Design review of a minibinder against an HTH LytTR-type domain-containing protein

The surface that the binder covers on this HTH LytTR-type domain-containing protein from Mycoplasmatota is made of helices and neighbouring loops. One part exposes tyrosine, leucine and methionine side chains, and the other is rich in arginine and lysine. Every structure and outcome here reflects a computed view of the interface, not a laboratory measurement.

Target sequence: MIEYLTNHREGTIIYQTDGFYISKYSLLYTIEHLCMEYLFTYSGYRKAVKHVFNFTHLVPIYLDEDLQFIAVKRVRDYDNIFINIKSIDHIEQQKDMLQITFTSGRKLYIKMSLYRYNKLIENLSIIRNTKVKHFH

Starting binder, 67 residues: SKEEFIAALKELIKGFNKEQLDEVIDFIEELPGSVFTQEQKEEIMDFADDLIMDLELEEEHAKHANQ

The two are predicted to dock like this:
Amino acid sequence: MIEYLTNHREGTIIYQTDGFYISKYSLLYTIEHLCMEYLFTYSGYRKAVKHVFNFTHLVPIYLDEDLQFIAVKRVRDYDNIFINIKSIDHIEQQKDMLQITFTSGRKLYIKMSLYRYNKLIENLSIIRNTKVKHFH
Amino acid sequence: SKEEFIAALKELIKGFNKEQLDEVIDFIEELPGSVFTQEQKEEIMDFADDLIMDLELEEEHAKHANQ
């Protein structure tokens, strides 16, 4: 299970439950490639989501029940991280940081308020519920 | 109105390249709050950022289509 994605000098580091590997694709293109495996482009997805829900800035990505990403910063920022929330065991707030513990036991520290994190989760839930509704 | 100006600005920058769009973002960010509120600045900057990402993805697709 993918846990999180980070930029690397030579592409993207993909952290998984049992290790990591380095893809030659940039972080942005890695996300585009993942979206295309589910038959949509990241650009089209962002446009549609912003139009339907009036979201701004950090638009969460719903791929399937096991792959749901939030961005920590602007997607173009080199220190941005995409986090698969389905791999998270728990989160602890520590001053101006969140400590994320994944089900694997791996830890990640991000500079984000718990309020902002919960807002991204709410937006992701809204997207998910809309997609599920259209299959009923 | 400022809303009409922002809409016109968004239409204008759609034709910009990535370097010009980065300059727009920097310029808007530095403007005093009397010109645009932080919310208005973020609306313009987010729109410009989306345009840059679209251009970057187009470049990545072109790069990999020739491999």

The binder's helix 3 supplies most of the starting interface. Its acidic residues face target R46, K50 and R76, while its later turns lie against target Y25, L28 and Y29. Helix 2 reaches target R76 through D22. Each round applies substitutions to the best binder so far, the incumbent, and is judged against it.

In round 1, E60D renders the binder far less potent in predicted binding. Binder E60, late in helix 3, rests against target Y29. Aspartate keeps the charge but is a methylene shorter, so reach may matter, although the variant cannot be placed reliably enough to show a cause. The starting design stays.

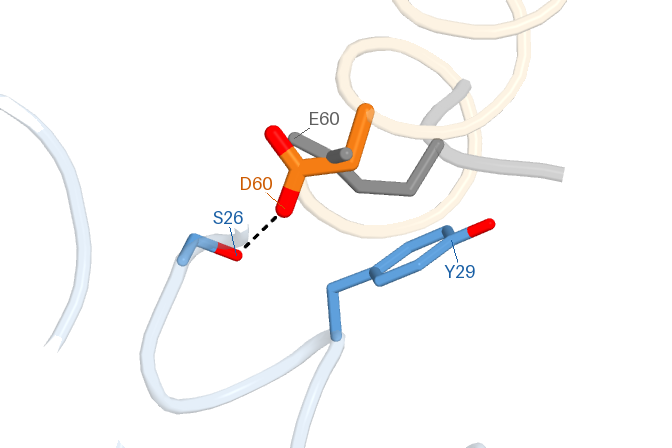
E60D near target S26 and Y29, with the old side chain in gray, the new one in orange and target residues in blue. Dashes in these pictures mark polar contacts in a single prediction; a bond that most other predictions lack is treated as absent in the text.

In round 2, M53I makes predicted binding stronger. Methionine at this helix 3 position touches target L28, R46 and V75, whereas isoleucine touches only L28, so the contacts do not explain the gain. A less flexible hydrophobic side chain may cost less to fix in place. M53I is carried forward.

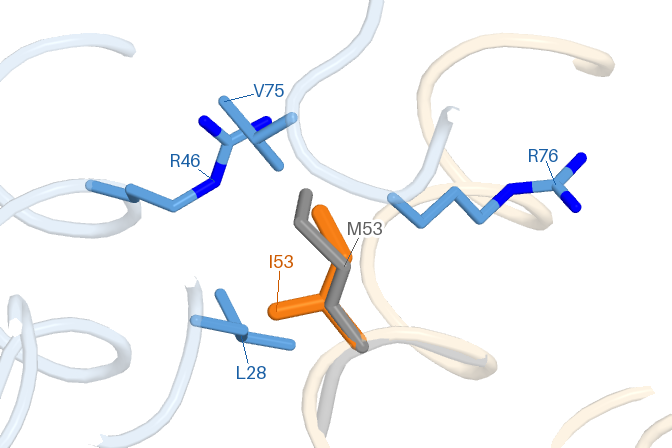
M53I among target L28, R46, V75 and R76.

In round 3, the predicted change in binding for D49E is essentially none. Binder D49, in helix 3, forms a salt bridge with target R76. The longer glutamate pairs with target R46 and R74 instead and hydrogen bonds to the backbone of V75 and R76, while binder D26 takes up the bridge to R76. The richer network brings no clear benefit, and the incumbent stands.

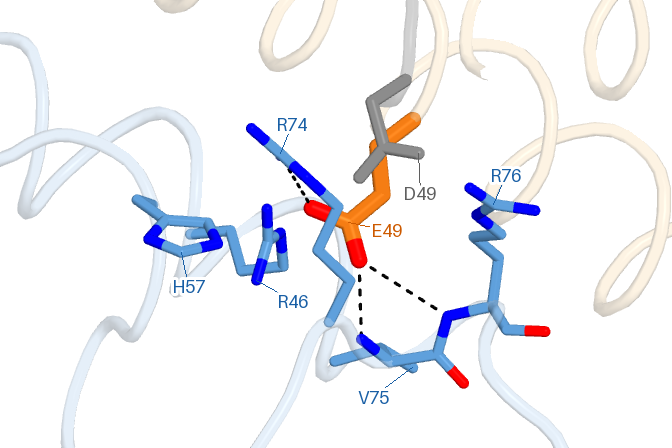
D49E with target R46, H57, R74, V75 and R76.

In round 4, D22N+I25M+D49E+H61Y is predicted to render the binder more potent. In helix 2, N22 replaces a salt bridge to target R76 with hydrogen bonding, and M25 lies against target R74 and R76, where isoleucine only grazed R76. Binder E49 repeats its round 3 network. In helix 3, Y61 keeps histidine's contact with target Y29 and hydrogen bond to E32, but gives up M36 and the hydrogen bond to Y29.

Elsewhere, binder D26 pairs with target R76, binder E42 and M45 engage target R74, and binder D54 loses target S43. Since D49E alone is neutral, the gain probably needs at least one of its companions, but none is isolated. All four substitutions are carried forward.

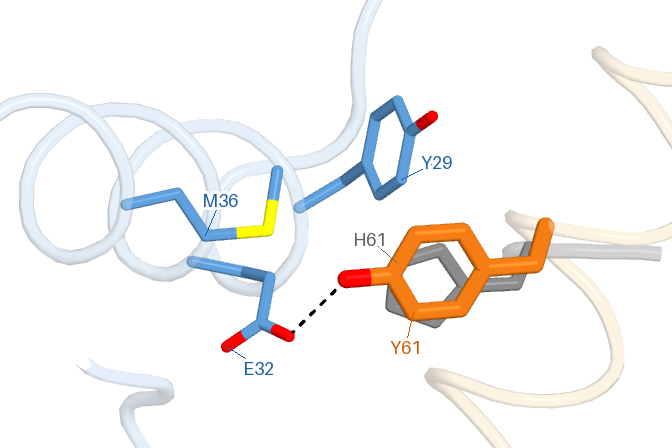
H61Y beside target Y29, E32 and M36.

In round 5, E60I makes modelled binding weaker. In the incumbent, E60 hydrogen bonds to target S26 as well as leaning on Y29. Isoleucine keeps the ring contact but cannot make that bond, and the salt bridge from binder D50 to target K50 also disappears. Hydrophobic contact alone seems insufficient here, and E60 stays.

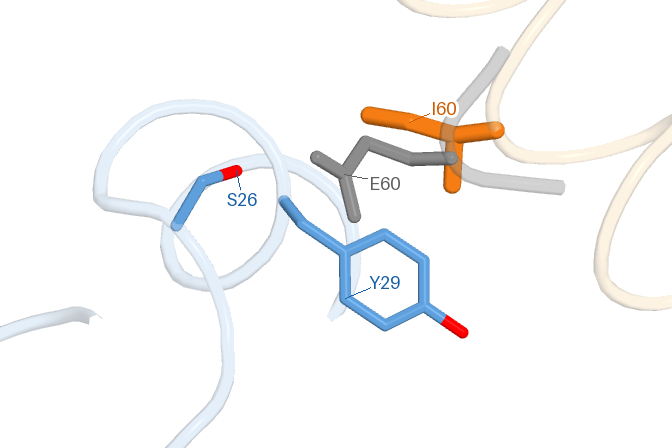
E60I beside target S26 and Y29.

In round 6, the computed change in binding for E42D is negligible. Binder E42, early in helix 3, hydrogen bonds to target H57 and pairs with R74. The shorter aspartate keeps only the salt bridge, which suggests that glutamate's bond to H57 adds little. The substitution is not adopted.

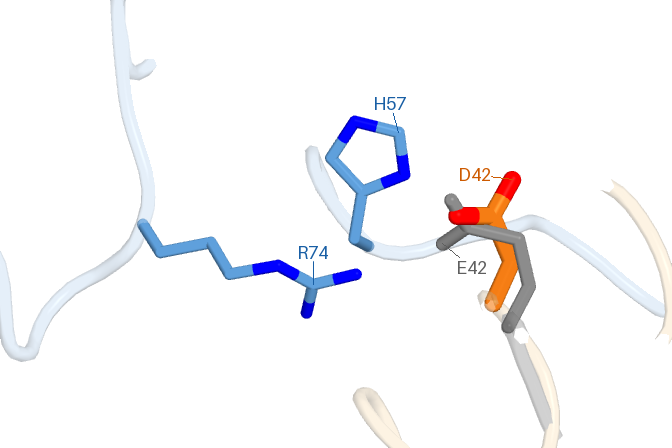
E42D with target H57 and R74.

In round 7, N22E+M25Q+E42Q+D46L leaves the binder far less potent in the prediction. Binder E22 touches target R76 without asparagine's hydrogen bonding, and Q25 swaps methionine's packing for a hydrogen bond to that arginine. In helix 3, Q42 and L46 rest on target T56, and both positions lose their links to target H57 and R74. Removing acids beside a basic loop is a plausible cause, though no single substitution can be blamed. The set is dropped.

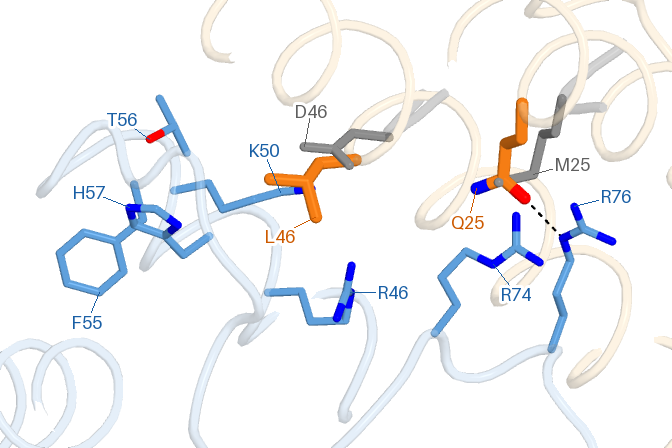
D46L and M25Q with target residues including K50, T56, H57, R74 and R76.

In round 8, D26H+D46N+E49R+E60V makes predicted binding weaker. The binder adopts a different pose, with R49 against target T6, N7, Y78 and D79, binder N46 on target Y78, and binder V60 on target F20. Binder H26 finds no stable partner. The replaced acids at 26, 46 and 49 all paired with target arginines, so lost charge complementarity may drive the move. The incumbent stays.

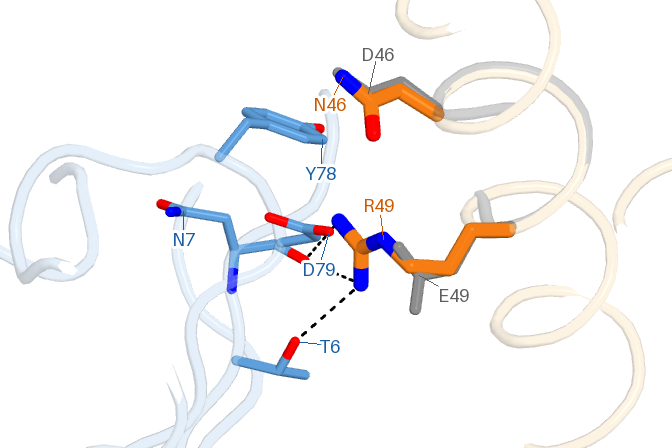
E49R and D46N near target T6, N7, Y78 and D79, with the old binder laid onto the new pose.

In round 9, the expected change in binding for M45D is a decrease. Binder M45, in helix 3, lies against target R74. Aspartate gains salt bridges to target R74 and R76 and a hydrogen bond to H57, but binder N22, M25 and D26 each lose an interaction with those arginines. The new acid may compete with helix 2 for the same partners. M45 is retained.

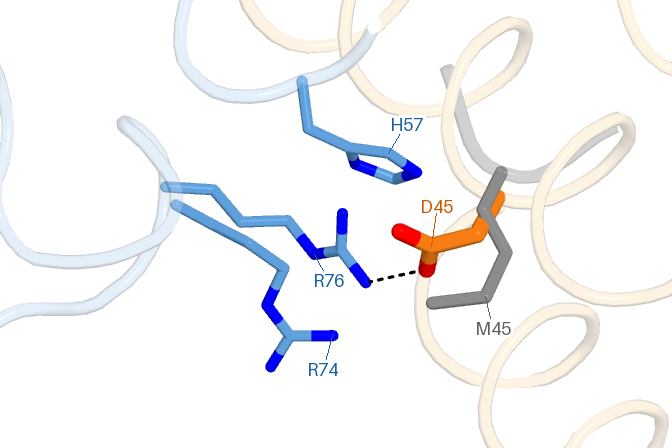
M45D with target H57, R74 and R76.

In round 10, N22E is predicted to render the binder less potent. Binder N22 hydrogen bonds to target R76, whereas glutamate hardly meets it despite the opposite charge. The longer side chain may simply fit this spot poorly, and N22 stays. The loss is smaller than in round 7, suggesting that the other substitutions there also contribute.

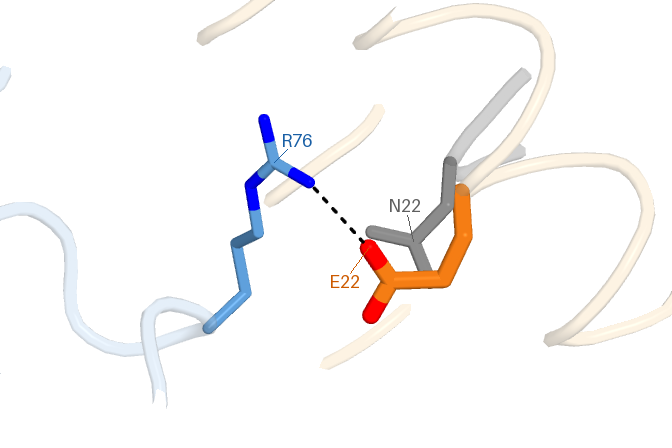
N22E beside target R76.

In round 11, D26E+E42K+E60W+Q67E makes computed binding much weaker. The pose changes, and binder W60 lies on target F53, F55 and I126 rather than S26 and Y29. Binder K42 gives up the pairing with target R74 and sits near the like charge of target K73. Binder E26 loses the bridge to target R76, and E67, in the binder's tail, holds no lasting contact. Charge reversal and a bulky aromatic could each disturb docking, but their effects are not separated. Nothing is kept.

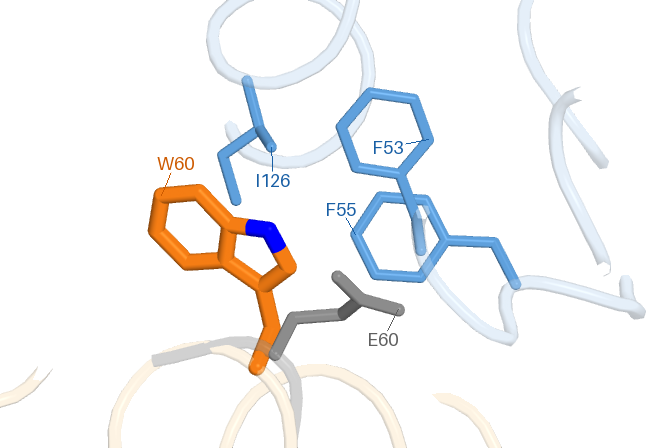
E60W near target F53, F55 and I126, with the old binder laid onto the new pose.

In round 12, the predicted change in binding for L57N is a large decrease. Binder L57, in helix 3, nestles against target L28, Y29 and E32. Asparagine hydrogen bonds to E32 but leaves L28 and Y29, so a polar bond appears to be poor compensation for hydrophobic packing. L57 stays.

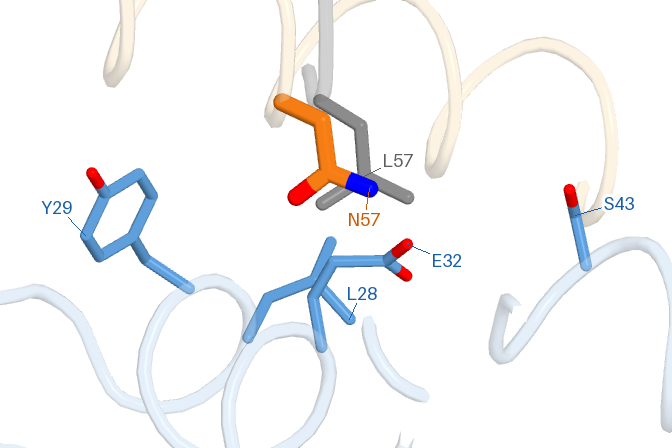
L57N with target L28, Y29, E32 and S43.

In round 13, E60T renders the binder less potent as modelled. Threonine still touches target Y29, but its short side chain does not reproduce the hydrogen bond to target S26. Taken with aspartate and isoleucine, this suggests that the position needs glutamate's length together with its polar tip. The incumbent is unchanged.

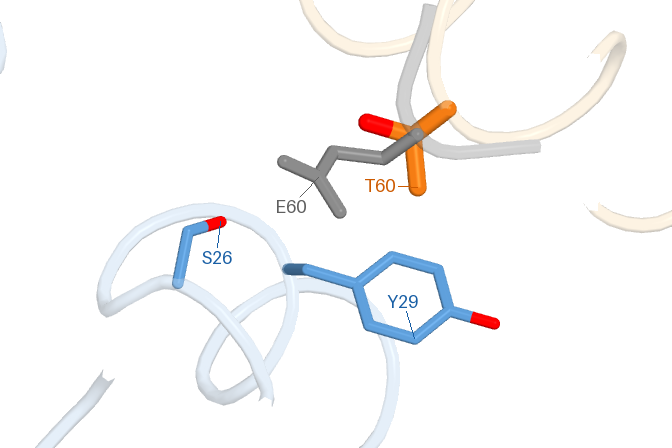
E60T beside target S26 and Y29.

In round 14, E42Y makes predicted binding stronger. The binder's new tyrosine gives up the salt bridge to target R74, keeps a hydrogen bond to target H57 and lays its ring against T56 and H57. With E42D neutral, the likely lesson is that covering this loop is worth more than a charge at this position. E42Y is carried forward.

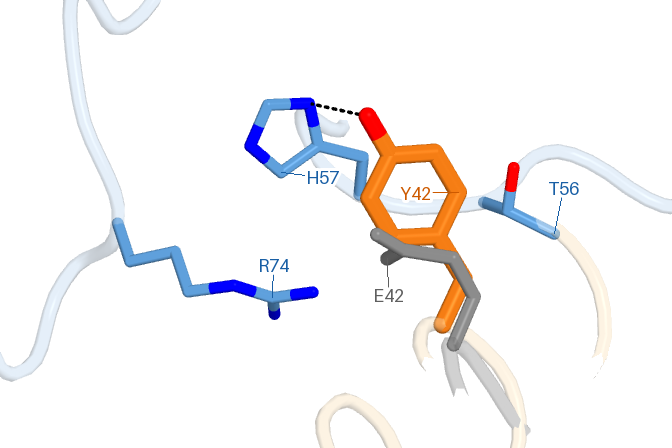
E42Y with target T56, H57 and R74.

In round 15, the modelled change in binding for D54Q+E60V+Y61T+H64V is a large decrease. In the incumbent's helix 3, D54 pairs with target K47, while E60, Y61 and H64 gather around target Y29, with further contacts to target E32 and Y25. The variant has no dependable placement, so its contacts cannot be read. Smaller, beta-branched residues may both remove packing and destabilize the helix. The set is dropped.

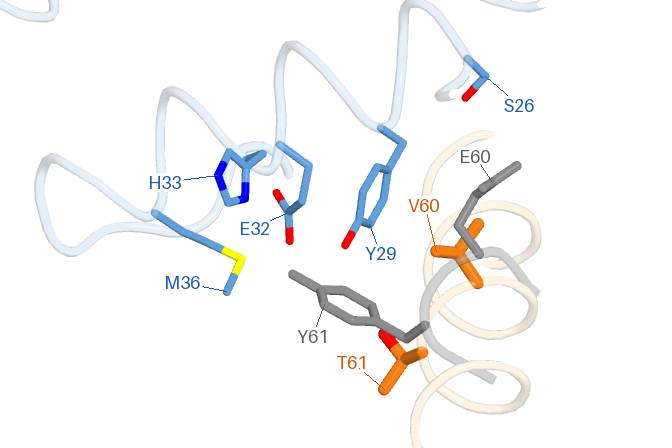
Y61T and E60V with target S26, Y29, E32, H33 and M36.

In round 16, L57Y is expected to render the binder less potent. Leucine in the incumbent touches target L28 and E32, whereas tyrosine leaves L28 and spreads over Y29, E32 and M36. Binder Y61 loses its packing on target Y29 and its hydrogen bond to E32, as though crowded out by the new ring. L57 is retained.

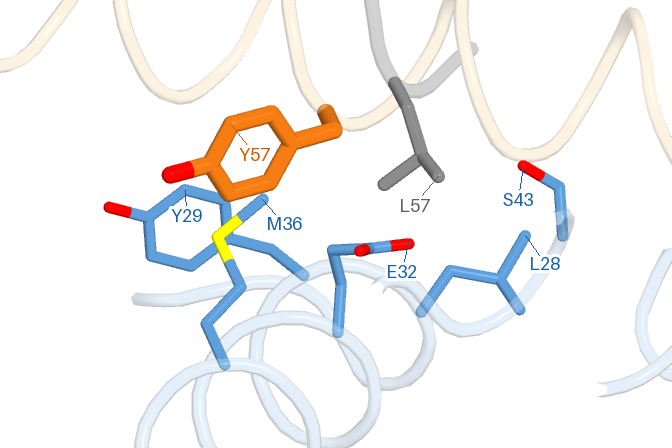
L57Y with target L28, Y29, E32, M36 and S43.

In round 17, L57W makes computed binding weaker. Tryptophan behaves much like tyrosine and also reaches target H33, yet it too abandons target L28 and costs binder Y61 the same interactions. Extra surface apparently does not repay those losses, and the incumbent stands.

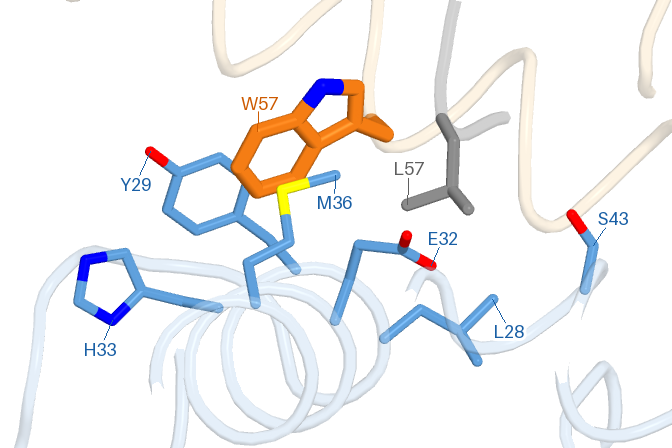
L57W with target L28, Y29, E32, H33, M36 and S43.

In round 18, the predicted change in binding for L57K is a large decrease. Lysine could in principle pair with target E32, but it only brushes E32, T41 and S43 and loses L28. Binder Y61 also loses its hydrogen bond to target E32. Both polar replacements fare worse than the aromatic ones, which points to a need for hydrophobic character first and leucine's size second. L57 stays.

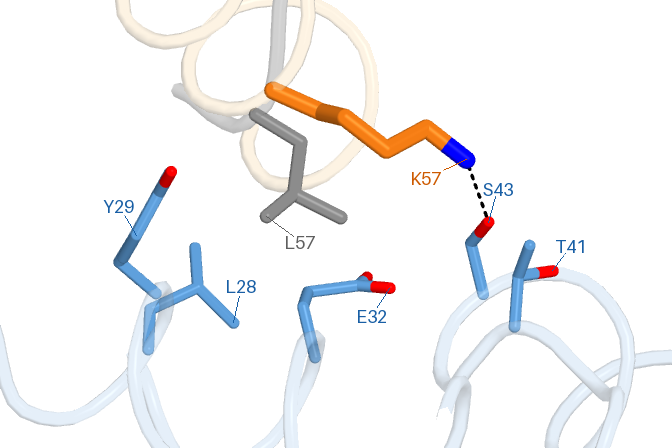
L57K with target L28, Y29, E32, T41 and S43.

The best design overall is the incumbent from round 14, which carries D22N+I25M+E42Y+D49E+M53I+H61Y. Its interface is modelled with confidence, and its predicted binding is far stronger than that of the starting design.

Final binder: SKEEFIAALKELIKGFNKEQLNEVMDFIEELPGSVFTQEQKYEIMDFAEDLIIDLELEEEYAKHANQ

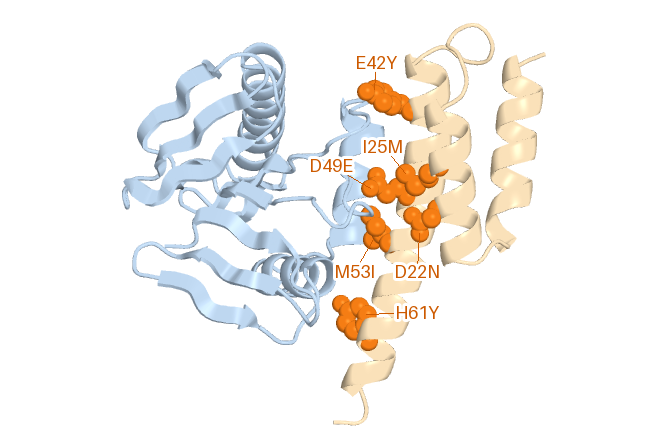
The whole final complex, with the target in pale blue, the binder in pale orange and the side chains that differ from the start as orange spheres.

Against the basic part of this target, the predictions favor well-placed acids mixed with neutral side chains. Binder D26, E29, D46, E49, D50 and D54 meet target R46, K47, K50, R74 and R76, although most of these acids are not tested singly. Binder M25 and M45 pack against the loop arginines, N22 hydrogen bonds to target R76, and a tyrosine at binder position 42 covers target T56 and H57. More negative charge is not automatically helpful, since M45D and N22E each weaken predicted binding. Sets that remove several acids or reverse a charge also fare badly.

Around target L28 and Y29, the predictions favor compact aliphatic side chains, with isoleucine at binder position 53 and leucine at 57, followed by a full-length glutamate at 60. Binder Y61 and H64 complete the packing around target Y29, though their separate contributions are unknown. The changes to avoid here are polar or bulky aromatic residues at binder position 57, shorter or beta-branched residues at 60, and trimming several side chains at once from this end of helix 3.